# Tuning a minibinder against ribosomal protein uL6

The target was uL6, a protein of the bacterial large ribosomal subunit, and the binder was a 72-residue minibinder with three helices.

Target sequence: MSRVGKQQIMIPAGVVAEVQPGLVKIKGPKGELQRIIDKRVTVNLTDGVLTCDVKNKENKTERALWGTFASHLKNMVIGVTQGFKKQLEINGVGYKVAMQGTDLKLEVGFSHSVIFKIPTGIKATVEKNQIALEGIDKELLGKTAAELRAVKKPEPYKGKGIKYLDEVVRRKAGKAVKGGS

Starting binder: DEEPTPEERRELGREQREALRLYVELYGEDEGREAYYRAMIAVMAIGTAEAKLRRLRAIRRRLERELEEARQ

A model of the two together, with the target as the first chain:
Amino acid sequence: MSRVGKQQIMIPAGVVAEVQPGLVKIKGPKGELQRIIDKRVTVNLTDGVLTCDVKNKENKTERALWGTFASHLKNMVIGVTQGFKKQLEINGVGYKVAMQGTDLKLEVGFSHSVIFKIPTGIKATVEKNQIALEGIDKELLGKTAAELRAVKKPEPYKGKGIKYLDEVVRRKAGKAVKGGS
Amino acid sequence: DEEPTPEERRELGREQREALRLYVELYGEDEGREAYYRAMIAVMAIGTAEAKLRRLRAIRRRLERELEEARQ
């Protein structure tokens, strides 16, 4: 959880961080992200190191916010330098996925195809039954991946549906859970 | 709090710029920068400026050895 020394974020050379009233911007080779600074959080940039702090570290809510916001800043740096990727797979007889423009066309057992819209800032690609989502905004990527999975969540008996590639689907009838984490 | 001193901040900056230069010289602009950022993300996870500096200096020495070997 949040500790004093863990709320310092080194900004790599080549990444530009800017702190404005209520707003932090981070620009790198893969793009730019910004985030509104919660009124309870103080953010400073000095000589390539971002720090964040809260007024009352003894308050459980503020201590949690402190750690969460520091994590957001770190993820912004990672996003604008390396990006993030989430992989899902579609399983089931007759289930299919294909690109439709920049979006996904899904056949998952409904009476009709589902067109899953990919938001701006996320790139989707398909290979066989695997779907790769990429983007610099970790929260948007996570939300998009969760929404895609929610189109047809994996069922417990045969594992049909859309799952994260590393997801272990709970099985009934006493069989061991298949796959890795 | 293990906030870096002004001197440590300057040393962090210097070592990062040198590492970037060496990565680019070894692997070229695109692949070198990619490797540099990957390494800096790992350094960013280290808890103290002193430990970060030790890692950065180790990276620099490794890259200098690799560059010398490539020139032979």
């Amino acid at each position: 959880m949040s500790r004093v020394g863990k709320q310092q974020i080194m900004i790599p050379a080549g990444v530009v961080a800017e702190v404005q009233p209520g707003l932090v911007k981070i620009k790198g080779p893969k793009g730019e992200l910004q985030r509104i600074i919660d009124k309870r959080v103080t953010v400073n940039l000095t000589d390539g190191v971002l720090t964040c702090d809260v007024k009352n570290k003894e308050n459980k809510t503020e201590r949690a916010l402190w750690g969460t916001f520091a994590s957001h800043l770190k993820n912004m740096v990672i996003g604008v330098t390396q990006g993030f990727k989430k992989q899902l797979e579609i399983n089931g007889v007759g289930y299919k996925v294909a690109m439709q423009g920049t979006d996904l066309k899904l056949e998952v057992g409904f009476s009709h195809s589902v067109i899953f819209k990919i938001p701006t800032g996320i790139k989707a690609t398909v290979e066989k039954n695997q779907i790769a989502l990429e983007g610099i905004d970790k929260e948007l990527l996570g939300k998009t991946a969760a929404e895609l999975r929610a189109v047809k969540k994996p069922e417990p008996y045969k594992g049909k549906g859309i799952k994260y590639l590393d997801e272990v689907v709970r099985r009934k009838a006493g069989k061991a859970v298949k796959g890795g984490s | 709090d293990e906030e870096p001193t002004p001197e440590e901040r300057r040393e962090l900056g210097r070592e990062q710029r040198e590492a970037l230069r060496l990565y680019v010289e070894l692997y070229g602009e695109d692949e070198g920068r990619e490797a540099y950022y990957r390494a800096m993300i790992a350094v960013m996870a280290i808890g103290t400026a002193e430990a970060k500096l030790r890692r950065l200096r180790a990276i620099r020495r490794r890259l200098e050895r690799e560059l010398e070997e490539a020139r032979q």

The site on the target included a stretch running from Gln8 through Met10 and Pro12 to Ala13. It was flanked by a hairpin bearing Thr46, Asp47 and Val49, and by a helix presenting Lys74, Val77, Ile78, Thr81 and Gln82. All structures and binding outcomes here were computed, and none was checked by experiment.

## Design 1: R9Y+R38K

After R9Y+R38K, the binder showed a loss in predicted affinity relative to the starting design. Arg9, on the binder's first helix, had rested against the target's Thr46, Asp47 and Val49 and hydrogen-bonded to the Thr46 backbone. Tyrosine kept only Asp47 and Val49, and removed a positive charge from beside an acid. Binder Gln16 also lost its bond to target Ala13. Lys38 merely grazed target Gln82, as arginine had, so position 9 seemed the likelier cause.

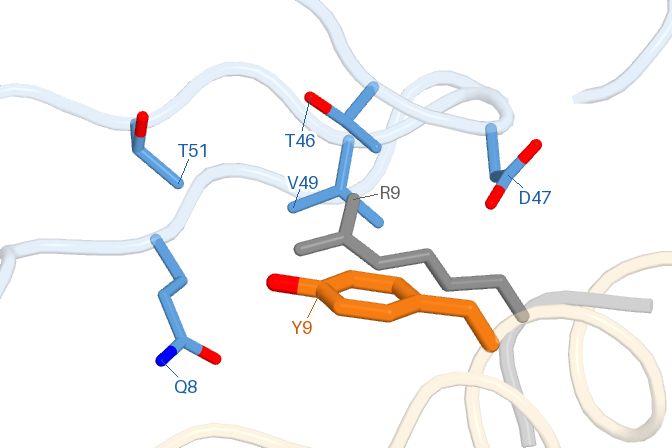
R9Y near the target's Thr46, Asp47 and Val49, with the old side chain in gray, the new one in orange and target residues in blue. The close-ups each come from a single predicted structure, whose polar contacts are dashed; the discussion ignores those that don't recur across predictions.

## Design 2: E3L+G13R

The predicted effect of E3L+G13R on binding was favorable. In the binder's N-terminal loop, Glu3 had only brushed the target's Gln8 and Thr51, whereas leucine settled against Gln8. On the first helix, Gly13 had made no lasting contact, but arginine formed a salt bridge with target Asp47. Binder Arg9 joined in, trading its Thr46 bond for a salt bridge to the same acid. Charge pairing and closer packing may both have helped, and this became the running best.

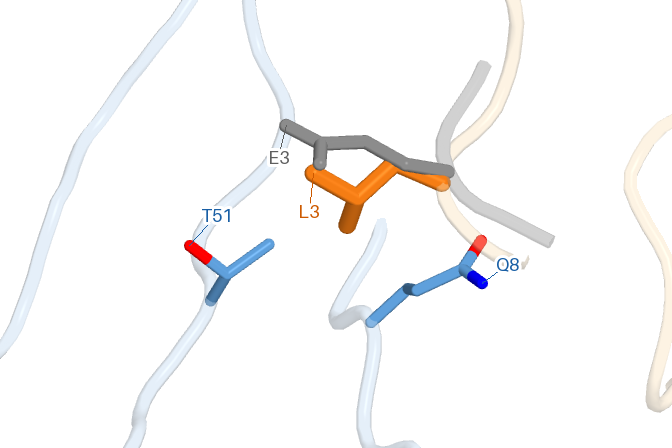
E3L beside the target's Gln8 and Thr51.

## Design 3: Y36L+Y37W

With Y36L+Y37W made, binding was predicted to be far poorer, and the binder could not be placed reliably on the target. Both tyrosines sat on its second helix. Tyr36 had hydrogen-bonded to the backbone of target Ala13, while Tyr37 lay against target Pro12, Pro29 and Thr81. Leucine cannot make that bond and tryptophan may have been too broad, but their effects could not be separated.

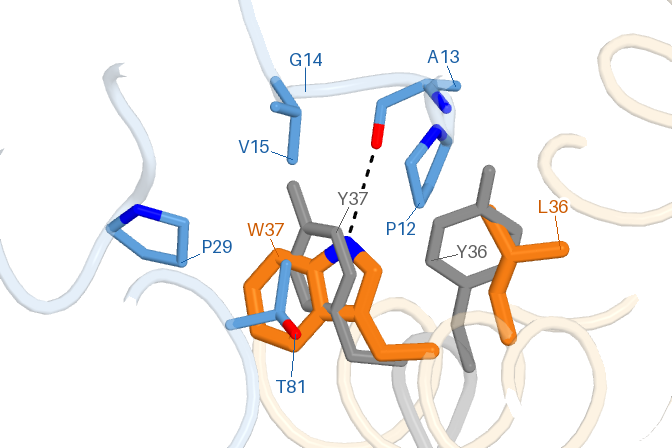
Y36L+Y37W with the target's Pro12, Ala13, Pro29 and Thr81.

## Design 4: I41Y+M44W

In silico, I41Y+M44W lowered affinity sharply. On the binder's second helix, Ile41 had touched target Ile78, and Met44 had nestled among target Met10, Pro12, Lys74 and Val77. Tyr41 added Gln82 and a hydrogen bond to Thr81. Trp44 left Pro12 but reached Ile9, Ile78 and the Met10 backbone.

These gains did not explain the result. Perhaps the bulky rings shifted the binder, since its Leu3 left target Gln8 and its Tyr37 left target Pro29.

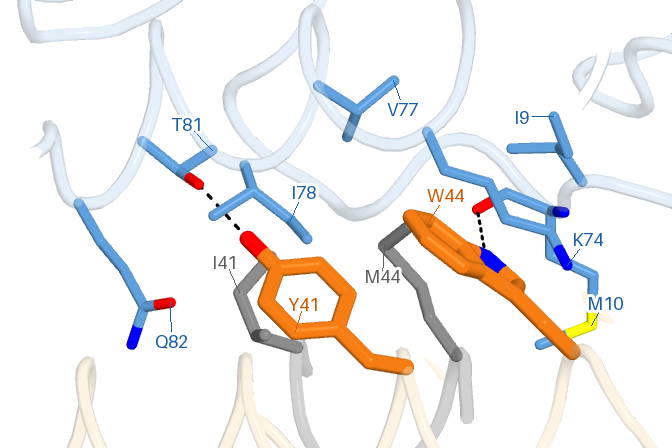
I41Y+M44W among the target's Met10, Lys74, Val77, Ile78 and Thr81.

## Design 5: E34W+K52F

With E34W+K52F present, the binder's modelled hold on the target loosened. Binder Glu34 had lacked a steady partner, while tryptophan reached the target's Lys30 and Gln82. On the third helix, Phe52 kept the lysine's contact with target Met10 and added Gln8, but binder Val43 lost Met10. The contacts offered no clear cause, though once again added aromatic surface had not paid off.

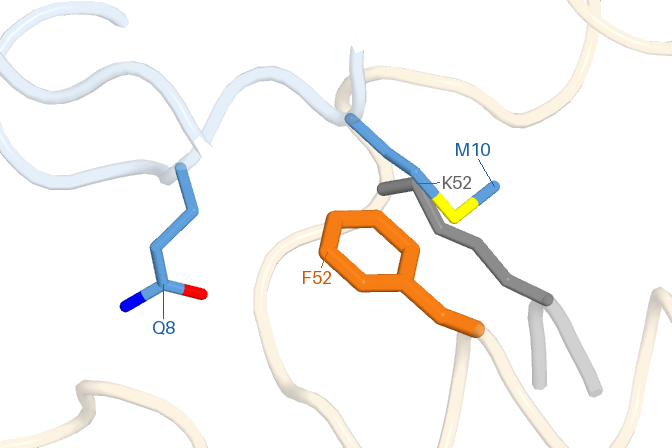
K52F beside the target's Gln8 and Met10.

## Design 6: L12M+M40A

After L12M+M40A, the binder gained predicted affinity over the running best and replaced it. Binder Met12 only skimmed the target's Met10 and Val49, much as leucine had skimmed Met10. Ala40, on the second helix, still touched target Pro12 despite its small size.

Around it, binder Tyr36 gained contact with Pro12, binder Tyr37 bonded to the target's Ala13 backbone, and binder Gln16 moved its hydrogen bond from Ala13 to the Ile11 backbone. Trimming position 40 plausibly let this loop sit closer, although the mutation was not tested alone.

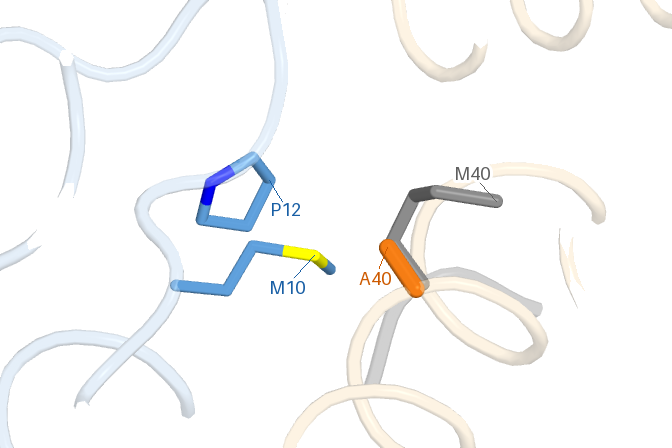
M40A facing the target's Met10 and Pro12.

## Design 7: P4A+E8Q

The computed effect of P4A+E8Q was favorable, making this the running best. In the binder's N-terminal loop, Pro4 had leaned on the target's Gln8 and Val49. Alanine instead hydrogen-bonded to that glutamine through its backbone, perhaps because replacing proline frees an amide NH and relaxes the chain. Binder position 8 made no persistent contact as either residue, so any benefit from removing its charge was presumably indirect.

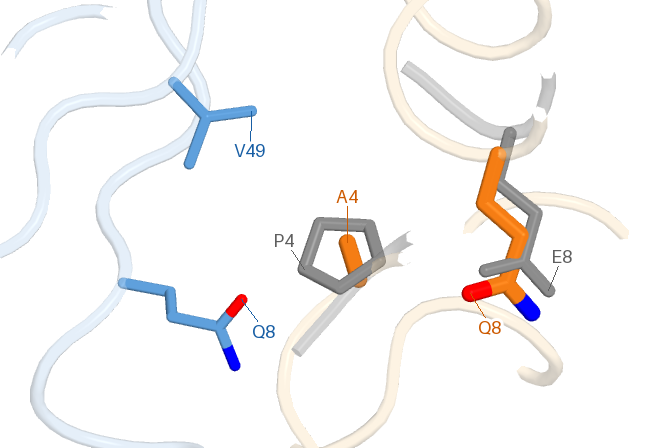
P4A+E8Q with the target's Gln8 and Val49.

## Design 8: L3E+Q16M

Once L3E+Q16M was made, binding was expected to be poorer. Binder Glu3 touched the target's Val4 and Gln8 just as leucine had, though with a charged side chain. On the first helix, Met16 spread over target Met10, Ile11 and Pro12 but could not keep glutamine's hydrogen bond to the Ile11 backbone. Binder Met44 also slipped from Met10 toward Ile78. The new nonpolar contacts may have been a poor trade for that bond.

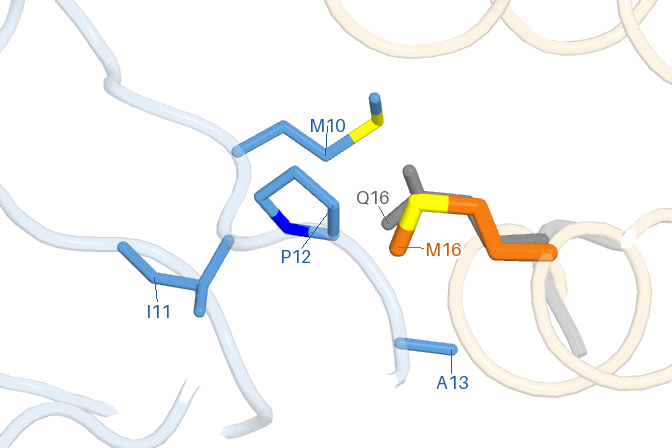
Q16M alongside the target's Met10, Ile11, Pro12 and Ala13.

## Design 9: R9L+A40S

In silico, R9L+A40S reduced affinity by a large margin. Binder Leu9 retained target Val49 but lost Asp47. Ser40 still met target Pro12, now bringing a hydroxyl to a nonpolar ring. Hydrogen bonds from binder Glu2, Gln16 and Tyr37 to the target's Gln8, Ile11 and Ala13, respectively, all disappeared. Either the lost charge or the added polarity could have unsettled the fit.

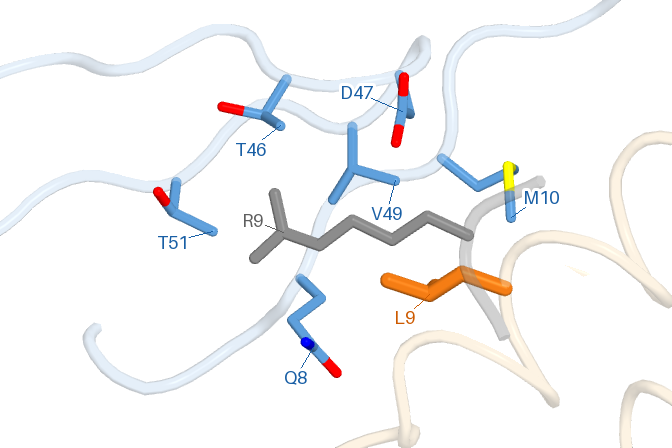
R9L near the target's Thr46, Asp47 and Val49.

## Design 10: Q16S+A49P

With Q16S+A49P in place, the predicted hold on the target weakened. Binder Ser16 appeared too short to bond to the target's Ile11 backbone and only brushed the surrounding residues. Pro49, on the third helix, grazed target Gln8, where alanine had had no steady contact. Binder Met44 and Lys52 both lost target Met10, and Met44 lost Lys74 too. The missing bond echoed design 8, though proline may also have disturbed its helix.

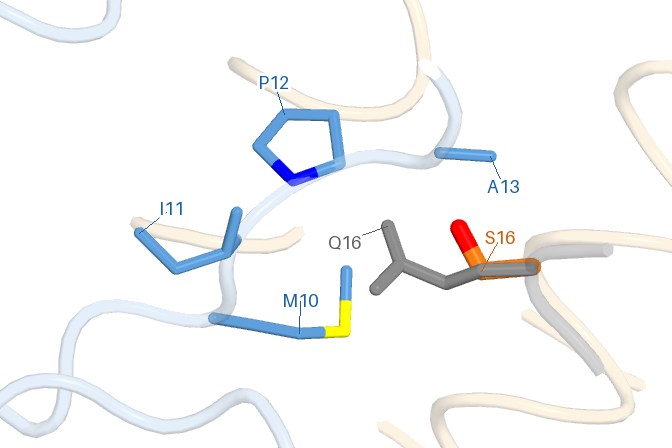
Q16S alongside the target's Met10, Ile11, Pro12 and Ala13.

## Design 11: A39F+A45L

After A39F+A45L, predicted affinity was about level with the running best, which was retained. Neither alanine on the binder's second helix had engaged the target consistently. Phe39 did not either, and Leu45 just reached target Lys74. Both apparently lay too far toward the margin for extra bulk to matter.

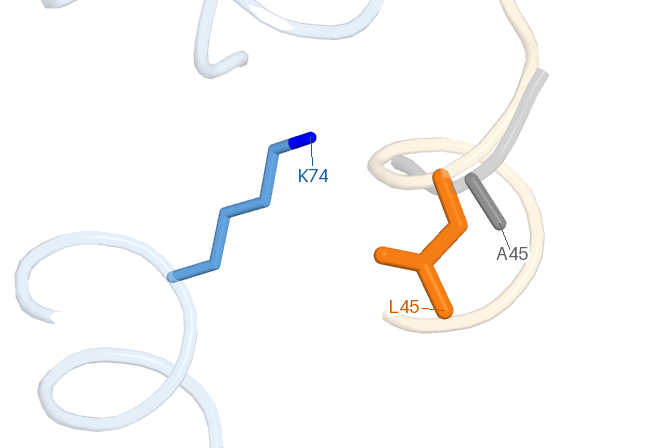
A45L near the target's Lys74.

## Design 12: R10K+R17F

The modelled effect of R10K+R17F was neutral, and the pair was not kept. On the binder's first helix, Lys10 preserved arginine's positive charge and its contact with target Asp47. Phe17 rested on target Ala13, which arginine had only skimmed, but that small surface seemed to offer little reward.

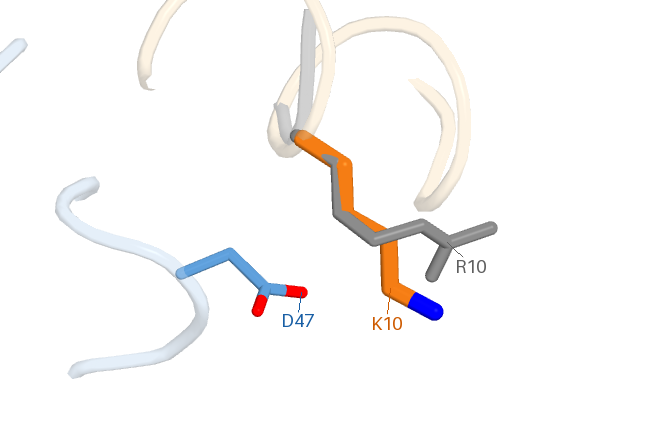
R10K beside the target's Asp47.

## Design 13: R9Q+M44K

When R9Q+M44K was made, binding was predicted to be much poorer, with no trustworthy bound arrangement. Glutamine removed the charge of binder Arg9, which had lain against the target's Asp47 and Val49. Lysine put a charge where binder Met44 had met target Met10, Val77 and the already positive Lys74. Either change could have been costly.

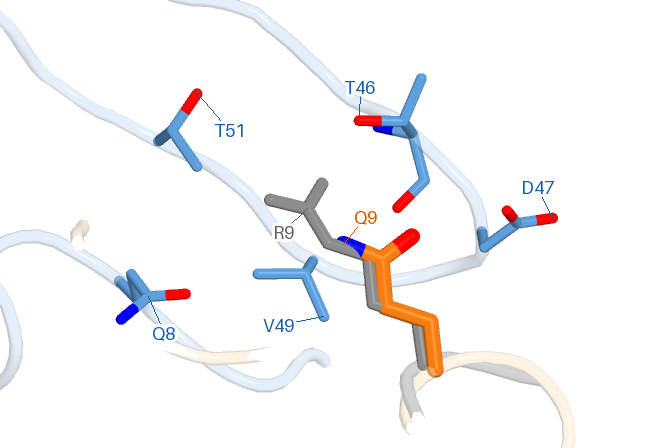
R9Q laid onto the earlier design's pose, near the target's Thr46, Asp47 and Val49.

## Design 14: R10L+A40R

In silico, R10L+A40R cut affinity steeply, and the complex could no longer be modelled with confidence. Binder Leu10 removed a positive neighbor of target Asp47. Arg40 put a long, charged side chain where alanine had sat against target Pro12. Crowding there seemed plausible, but the loss of Arg10 could also have contributed.

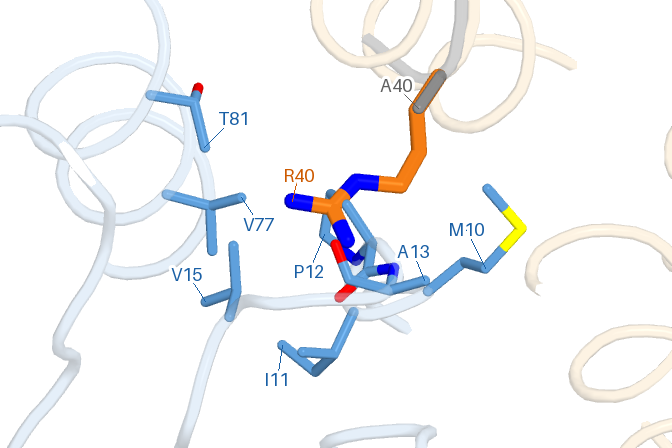
A40R laid onto the earlier design's pose, with the target's Met10, Pro12, Val15, Val77 and Thr81.

## Design 15: E2S+R9E

With E2S+R9E present, the binder's computed hold slackened. Binder Ser2 only grazed target Gln8, losing the backbone hydrogen bond that Glu2 had made. Binder Glu9 kept target Val49 and bonded to Thr46, but set a negative charge close to Asp47, where repulsion probably offset the new bond.

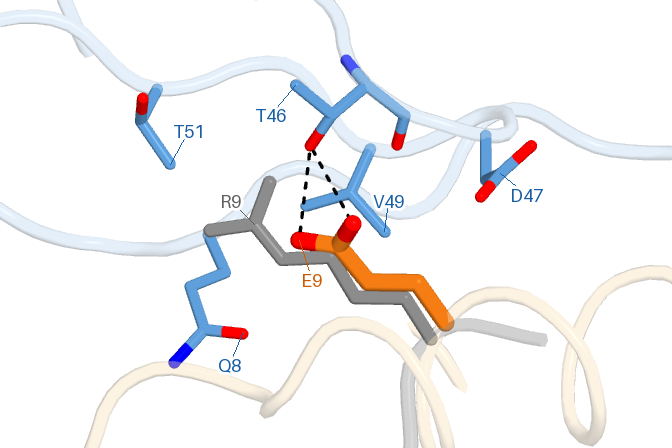
R9E near the target's Thr46, Asp47 and Val49.

## The final binder

Design 7 was the best overall, carrying E3L+P4A+E8Q+L12M+G13R+M40A. Its interface was modelled with confidence, and it was predicted to bind far better than the starting design.

Final binder: DELATPEQRREMRREQREALRLYVELYGEDEGREAYYRAAIAVMAIGTAEAKLRRLRAIRRRLERELEEARQ

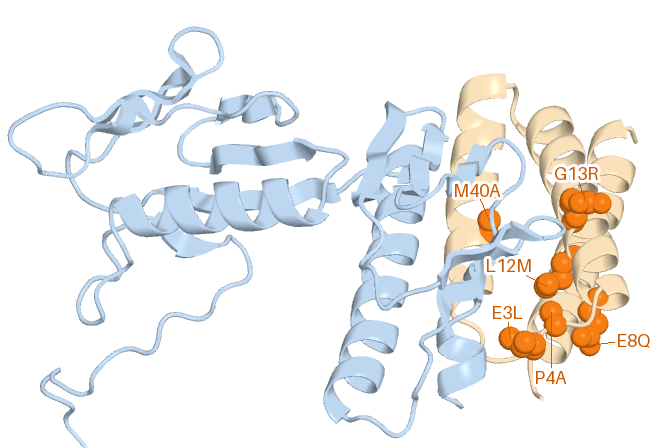
The whole final complex, with the target in pale blue, the binder in pale orange and side chains that differ from the start as orange spheres.

## What the target wants from a binder

Mutations always came in pairs, so these preferences remain inferences. Near the target's Asp47, the predictions favored positive charge: arginine at binder positions 9 and 13, and arginine or lysine at 10. Every design that replaced Arg9 fared worse.

Along the target's Ile11 to Ala13 loop, they favored a small nonpolar residue at binder position 40, with Gln16, Tyr36 and Tyr37 supplying hydrogen bonds to the target backbone. Over the target's Met10 and neighboring helix, they favored the moderate hydrophobic side chains of binder Ile41, Val43 and Met44, with Lys52 alongside. At the target's Gln8, they favored a binder N-terminus offering Leu3 and backbone hydrogen bonds from positions 2 and 4.

The predictions argued against an acid next to target Asp47, polar or charged residues at binder position 40, lysine at 44, and large rings at 41 and 44 together. Extra bulk at the margins brought no predicted gain, and a design with more contacts often did no better.